Supplementary Note: Sequential Substitutions in a 67-Residue Minibinder Against a Type I Restriction Enzyme R Protein N-Terminal Domain

The target was the Type I restriction enzyme R protein N-terminal domain-containing protein from Gammaproteobacteria.

Target sequence: MMDVLLQALDNIIKLAFKQDTQGGIFVLEEPYNNDYPVTLIKKRGKALAYQFDKKGFEIYPVFKNEVALVNKVCDYVIFYPYKQTLFVFLCELKTTNITGSSKQVQATEIFANFIVKMAQMYLNFKVFNVEYRALIFSTRTIKSITSKKTKEPYLEYPNGLKHKHLRAGEICQLDYHCY

Starting binder sequence: MSRKFSFRLTRRERRVIDVLLREIEKLLGEKETDRVEEAKRRAEQADSFAEAVSFLLKIIDKLEEKR

The structures described here are computed models, and each variant's outcome was assigned from predicted interface scores, not from measured affinities.

Variant 1 combined four substitutions in helix 1 of the binder: R to I at position 15, V to Y at position 16, V to F at position 19 and E to T at position 23. It ranked far lower than the starting design, which remained the running best. Binder R15 had hydrogen-bonded to the backbone of target N34 and Y36 and lain against V38. V16 had covered target V27 and L40, V19 had touched L40 and E170, and E23 had rested on I171. The model gave no trustworthy placement for the new side chains. One likely factor is that isoleucine at position 15 has no polar group with which to replace the arginine's hydrogen bonds, but the four changes were not separated.

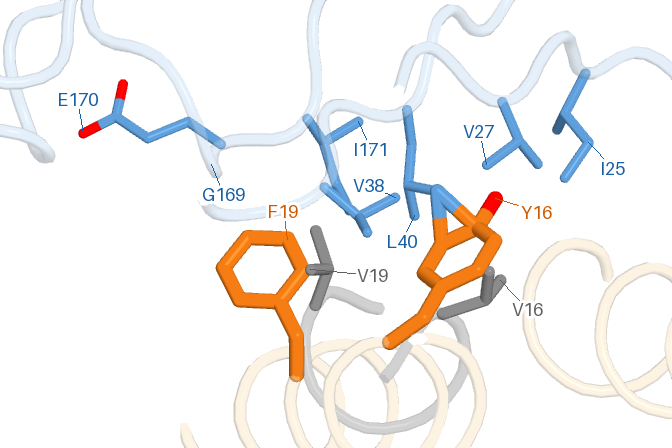
Close-up of V16Y and V19F in the binder, with the old side chains gray, the new ones orange and target residues including V27, L40, E170 and I171 blue. Only one of the repeated predictions is pictured each time, with dashes for its possible hydrogen bonds; the description keeps to bonds found in a majority of the models.

Variant 2 carried V to H at position 16 in helix 1 and E to H at position 64 in helix 3. It ranked far lower, and the starting design was kept. V16 had packed against target V27 and L40, while E64 had formed salt bridges with K42 and R44 and a hydrogen bond to Q173. No reliable bound arrangement was predicted for the variant. Histidine is more polar than valine, which probably suits the nonpolar V27 and L40 poorly, although the loss of the acid at position 64 may have mattered as much.

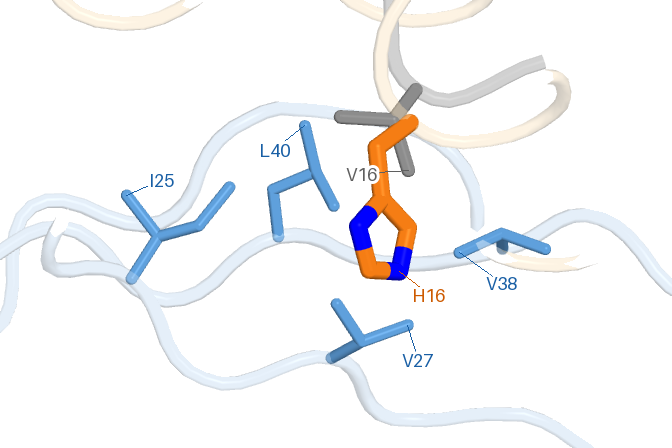
Close-up of V16H in the binder, near target residues V27 and L40.

Variant 3 changed two helix 3 positions, A to D at position 50 and L to A at position 57. It ranked higher than the starting design, and both substitutions were carried forward in the new running best. A50 had made only marginal contact with target G23, whereas D50 hydrogen-bonded to the G23 backbone. L57 had packed on I25 and K42; the smaller A57 kept only I25. Nearby, V53 now reached Q22 and S54 reached G23, while R12 lost its packing on V27 and E64 its salt bridge with K42. The polar aspartate side chain may have contributed by adding a hydrogen bond that alanine could not make, but the two changes were not tested apart.

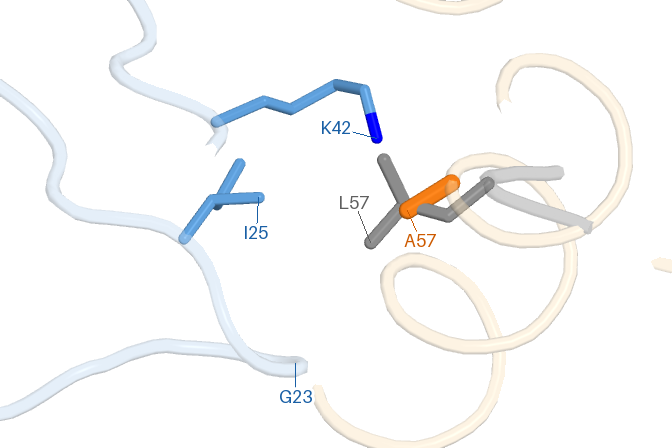
Close-up of L57A in the binder, near target residues G23, I25 and K42.

Variant 4 made four substitutions in helix 3: D to A at position 50, A to R at position 57, D to Q at position 61 and E to W at position 65. It ranked far lower than the running best and was set aside. In the running best, D50 hydrogen-bonded to the G23 backbone, A57 packed on I25, D61 formed salt bridges with K42 and R44, and E65 paired with R44. The variant had no dependable predicted pose. Removing two acids that faced basic target residues probably hurt, but the effect of each change cannot be assigned.

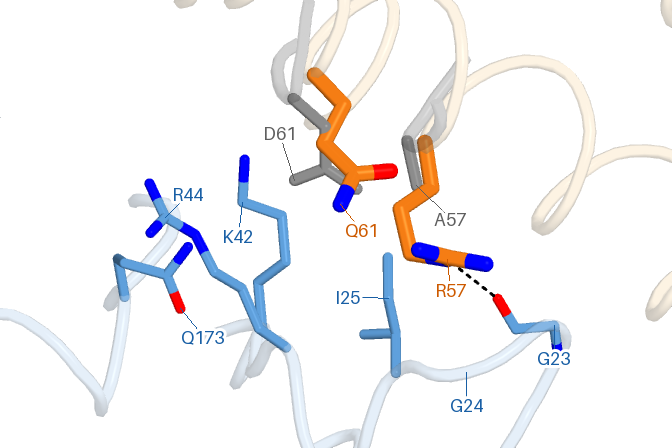
Close-up of A57R and D61Q in the binder, near target residues I25, K42 and R44.

Variant 5 paired D to A at position 18 with K to R at position 26, both in helix 1. It ranked level with the running best, which was retained. Neither D18 nor K26 had a lasting target contact beforehand. A18 gained none, while R26 packed on target T146. Lysine and arginine are both positively charged, so the exchange was conservative, and the extra contact brought no predicted benefit.

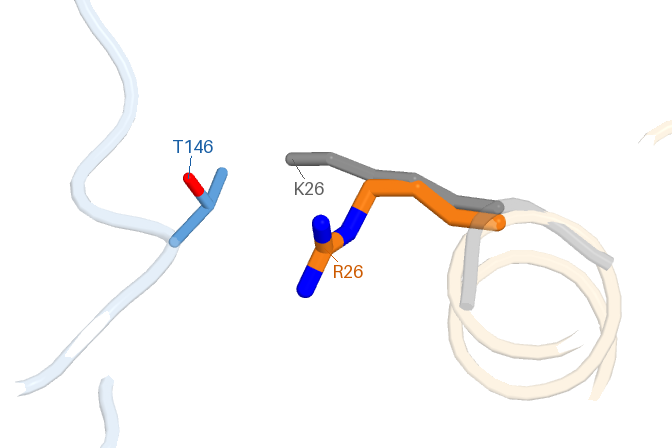
Close-up of K26R in the binder, near target residue T146.

Variant 6 joined V to A at position 16 and E to D at position 23 in helix 1 with F to D at position 49 and D to N at position 61 in helix 3. It ranked far lower, leaving the running best in place. V16 had covered target V27 and L40, E23 had touched I171, F49 had packed on Q22, and D61 had formed salt bridges with K42 and R44. The new contacts could not be placed with confidence. Alanine offers less nonpolar surface than valine, a plausible handicap beside V27 and L40, but it was one of four simultaneous changes.

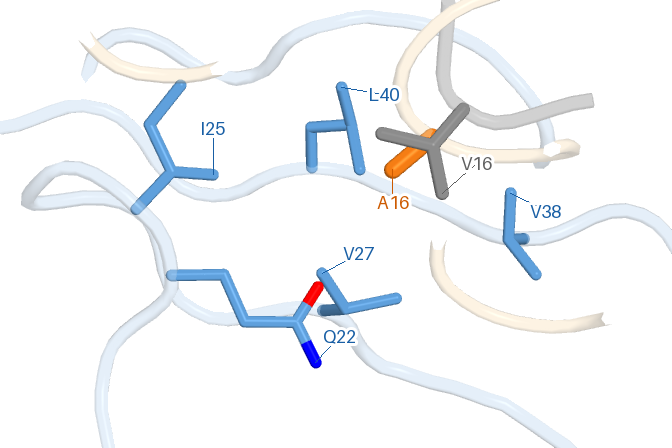
Close-up of V16A in the binder, near target residues V27 and L40.

Variant 7 carried V to I at position 16 in helix 1 and R to W at position 67 in the C-terminal loop. Its rank was essentially unchanged, and neither substitution was adopted. I16 packed on target V27 and L40 just as V16 had. R67 had sat near K148, another positive charge; W67 made only slight contact with K148 and K149. Valine and isoleucine are both nonpolar and branched, which probably explains why the contacts at position 16 survived.

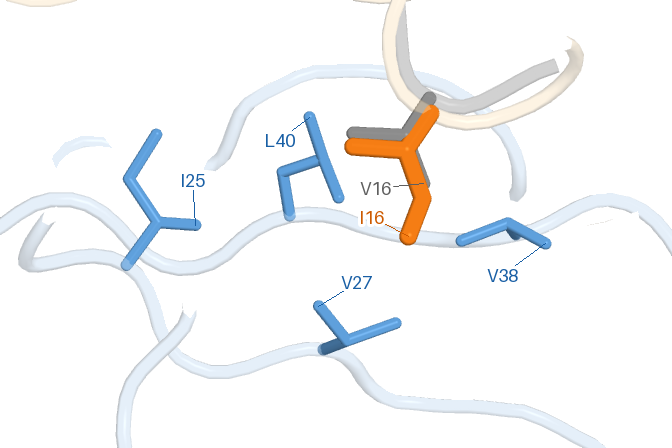
Close-up of V16I in the binder, near target residues V27 and L40.

Variant 8 combined R to T at position 11 in helix 1 with E to Q at position 64 in helix 3. It ranked about even with the running best, which stood. R11 had formed a salt bridge with target D35, and T11 had no stable contact. E64 had paired with R44 and hydrogen-bonded to Q173; Q64 kept only the hydrogen bond. Glutamine is uncharged but still polar, which may be why this part of the contact persisted. Two salt bridges were therefore lost without a clear predicted cost.

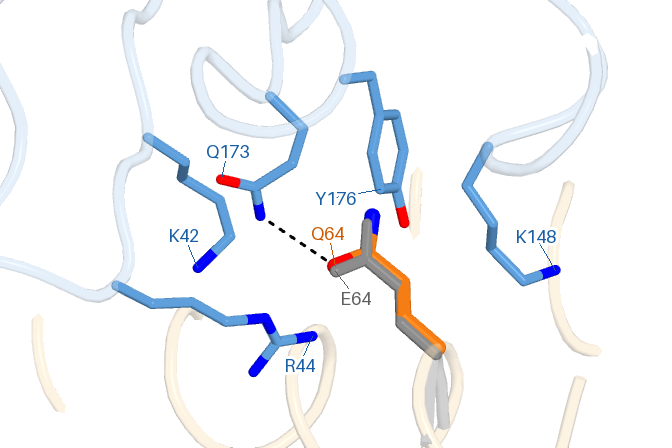
Close-up of E64Q in the binder, near target residues R44 and Q173.

Variant 9 brought together S to A at position 6 in the N-terminal loop, L to E at position 21 in helix 1, F to A at position 49 in helix 3 and R to Q at position 67 in the C-terminal loop. It ranked higher, and all four substitutions entered the new running best. Positions 6 and 21 had no steady target contact before or after. F49 had packed on Q22, which A49 only grazed, and Q67 lightly touched K149. Elsewhere, R11 hydrogen-bonded to the N34 backbone, R12 packed on V27 and L20 reached I25, while I60 lost K42 and D61 lost R44. Removing the positive charge near K148 might have helped, but R67W had also done so without a gain, so it is unlikely to be the whole explanation.

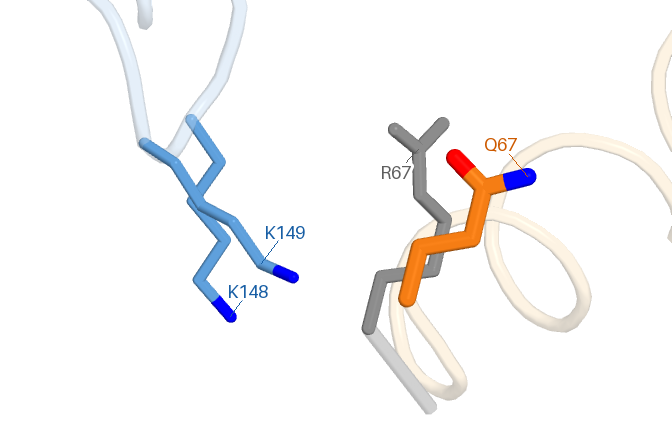
Close-up of R67Q in the binder, near target residues K148 and K149.

Variant 10 changed D to H at position 50 and A to E at position 57, both in helix 3. It ranked far lower than the running best and was not carried forward. D50 had hydrogen-bonded to target Q22 and to the G23 backbone, and H50 held no steady contact. A57 had made a hydrogen bond to K42 through its own backbone; E57 packed on I25 instead. V16 also lost V27, and V53 lost Q22 and G23, despite new contacts from I60 to K42 and E64 to Q173. The loss of the aspartate's hydrogen bonds probably contributed, though A57E could have been equally harmful.

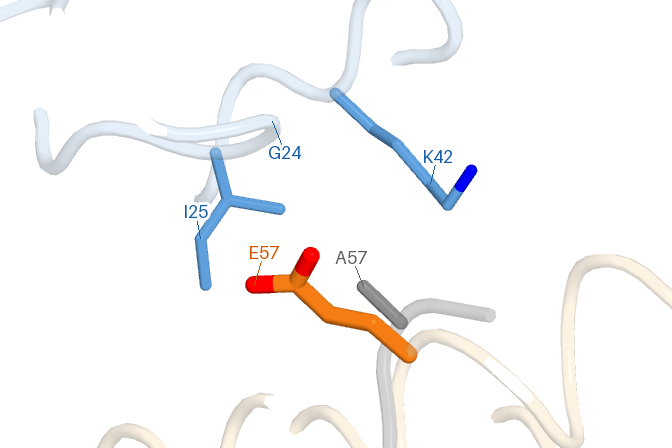
Close-up of A57E in the binder, near target residues I25 and K42.

Variant 11 paired L to I at position 20 in helix 1 with S to R at position 54 in helix 3. It ranked lower, and the running best was unchanged. I20 kept the packing of L20 on target I25 and L40 and added I171, and R54 still packed on G23. I60 regained K42, while D61 and E64 formed salt bridges with R44. Against these gains, R11 lost its hydrogen bond to the N34 backbone and A57 its backbone hydrogen bond to K42. The contacts do not clearly account for the lower rank.

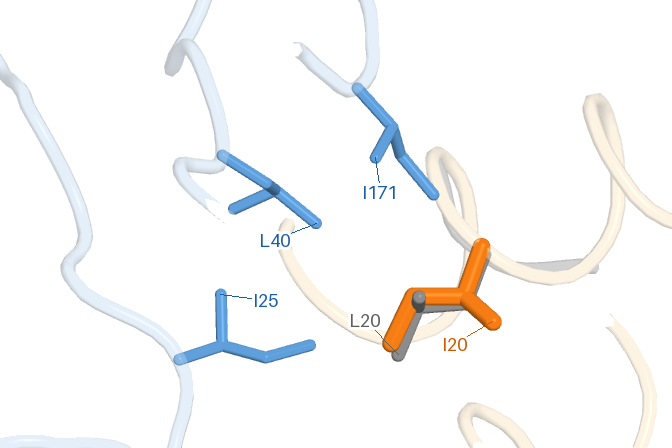
Close-up of L20I in the binder, near target residues I25, L40 and I171.

Variant 12 combined V to L at position 16 in helix 1 with D to A at position 50, I to V at position 60 and E to K at position 64 in helix 3. It ranked far lower and was discarded. V16 had packed on target V27 and L40, D50 had hydrogen-bonded to Q22 and the G23 backbone, I60 had lightly touched K42 and I171, and E64 had hydrogen-bonded to Y176. The prediction offered no firm pose for the replacements. Alanine's side chain cannot form the hydrogen bonds made by D50, a likely part of the loss, but the other three changes remain possible causes.

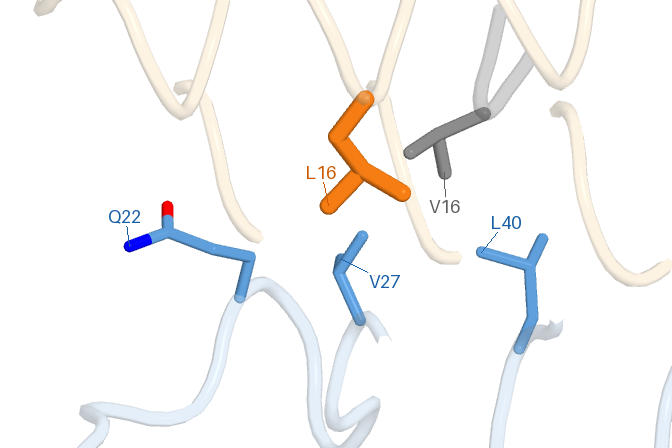
Close-up of V16L in the binder, near target residues V27 and L40.

Variant 13 carried E to K at position 13, V to I at position 16 and L to F at position 20 in helix 1, with E to D at position 65 in helix 3. It ranked far lower, so none was kept. Yet K13 gained a hydrogen bond to target Q22, I16 held V27 and L40 and added Q22, F20 held I25 and L40 and added I171, and D65 formed a salt bridge with R44. R11 lost its hydrogen bond to the N34 backbone, R12 its packing on V27, and D50 its hydrogen bond to Q22. With contacts both gained and lost, the size of the drop remains unexplained.

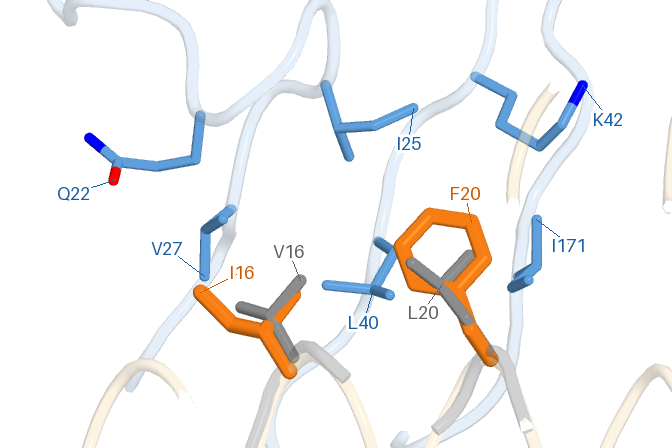
Close-up of V16I and L20F in the binder, near target residues Q22, I25, V27, L40 and I171.

Variant 14 changed E to H at position 23 in helix 1 and K to E at position 62 in helix 3. It ranked on a par with the running best, which was retained. H23 packed on target I171 as E23 had, and position 62 had no steady contact in either form. I60 also regained packing on K42. Histidine is large enough to maintain contact with I171, which may explain why the exchange was tolerated.

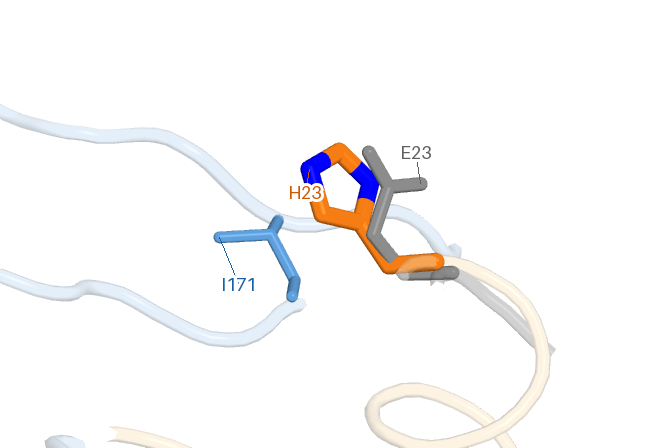
Close-up of E23H in the binder, near target residue I171.

Variant 15 combined E to H at position 23 with K to R at position 26, both in helix 1. It too ranked about the same, and neither substitution was adopted. H23 packed on target T146 as well as I171, while R26 only brushed T146 and E170. R11 lost its hydrogen bond to the N34 backbone. Arginine preserved the positive charge of K26, consistent with a mild effect, and the added contact at T146 gave no predicted advantage.

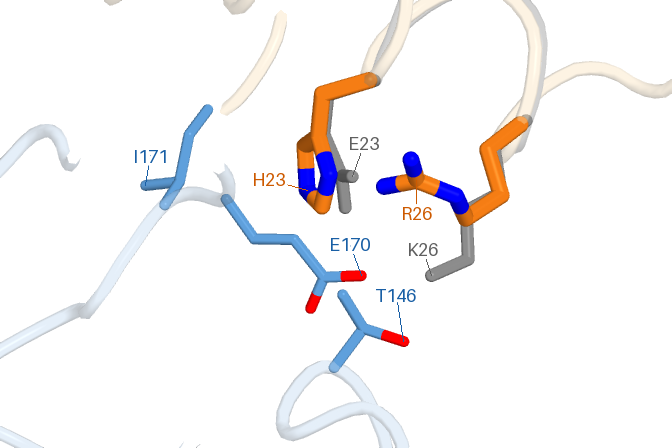
Close-up of E23H and K26R in the binder, near target residues T146, E170 and I171.

The overall best design was therefore the one established by variant 9, carrying S6A, L21E, F49A, A50D, L57A and R67Q. It ranked far higher than the starting design, with a confidently predicted interface.

Final binder sequence: MSRKFAFRLTRRERRVIDVLEREIEKLLGEKETDRVEEAKRRAEQADSADEAVSFLAKIIDKLEEKQ

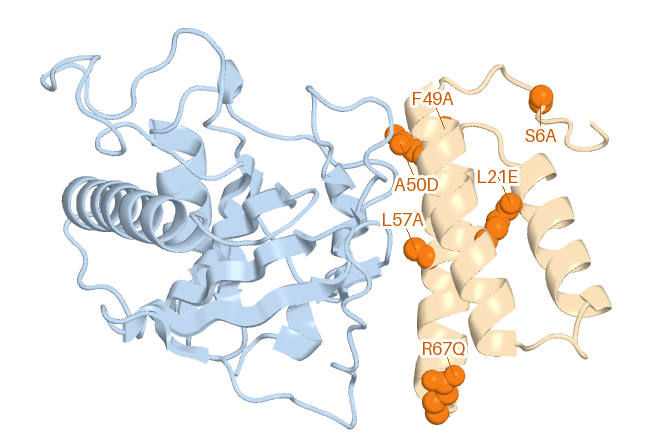
The whole final complex, with the target pale blue, the binder pale orange and the side chains that differ from the start shown as orange spheres.

For this target, the predictions favor a binder that covers a nonpolar strand surface and meets the polar and charged groups around it. In helix 1, position 16 faces target V27 and L40 and calls for a compact, branched nonpolar side chain. Valine was retained and isoleucine was tolerated once, although isoleucine also appeared in a far lower-ranked combination. Tyrosine, histidine, alanine and leucine all occurred in variants that ranked far lower, always with other changes. Leucine at position 20 is the safest choice beside I25 and L40, since the sets containing isoleucine or phenylalanine ranked lower despite added packing. R12 pairs with E29, and R15 reaches the Y36 backbone; the only variant to replace R15 ranked far lower, again in combination.

In helix 3, position 50 favors aspartate, which hydrogen-bonds to Q22 and the G23 backbone. Every variant that removed it ranked far lower, though never as a single change. Position 57 favors a small residue: alanine arrived with an improvement, while arginine and glutamate appeared in far lower-ranked sets. An acid at position 61 suits K42, and both amide replacements came in poorly ranked combinations. Position 64 appears to need a polar side chain without added positive charge, as glutamine was tolerated while histidine and lysine accompanied large drops.

Positions 23 and 26 accepted histidine and arginine, respectively, with little predicted change. The main things to avoid are polar or poorly sized replacements at position 16, loss of the aspartate at position 50 and bulky charged groups at position 57. Extra contacts alone are a weak guide, because several variants gained them without ranking higher.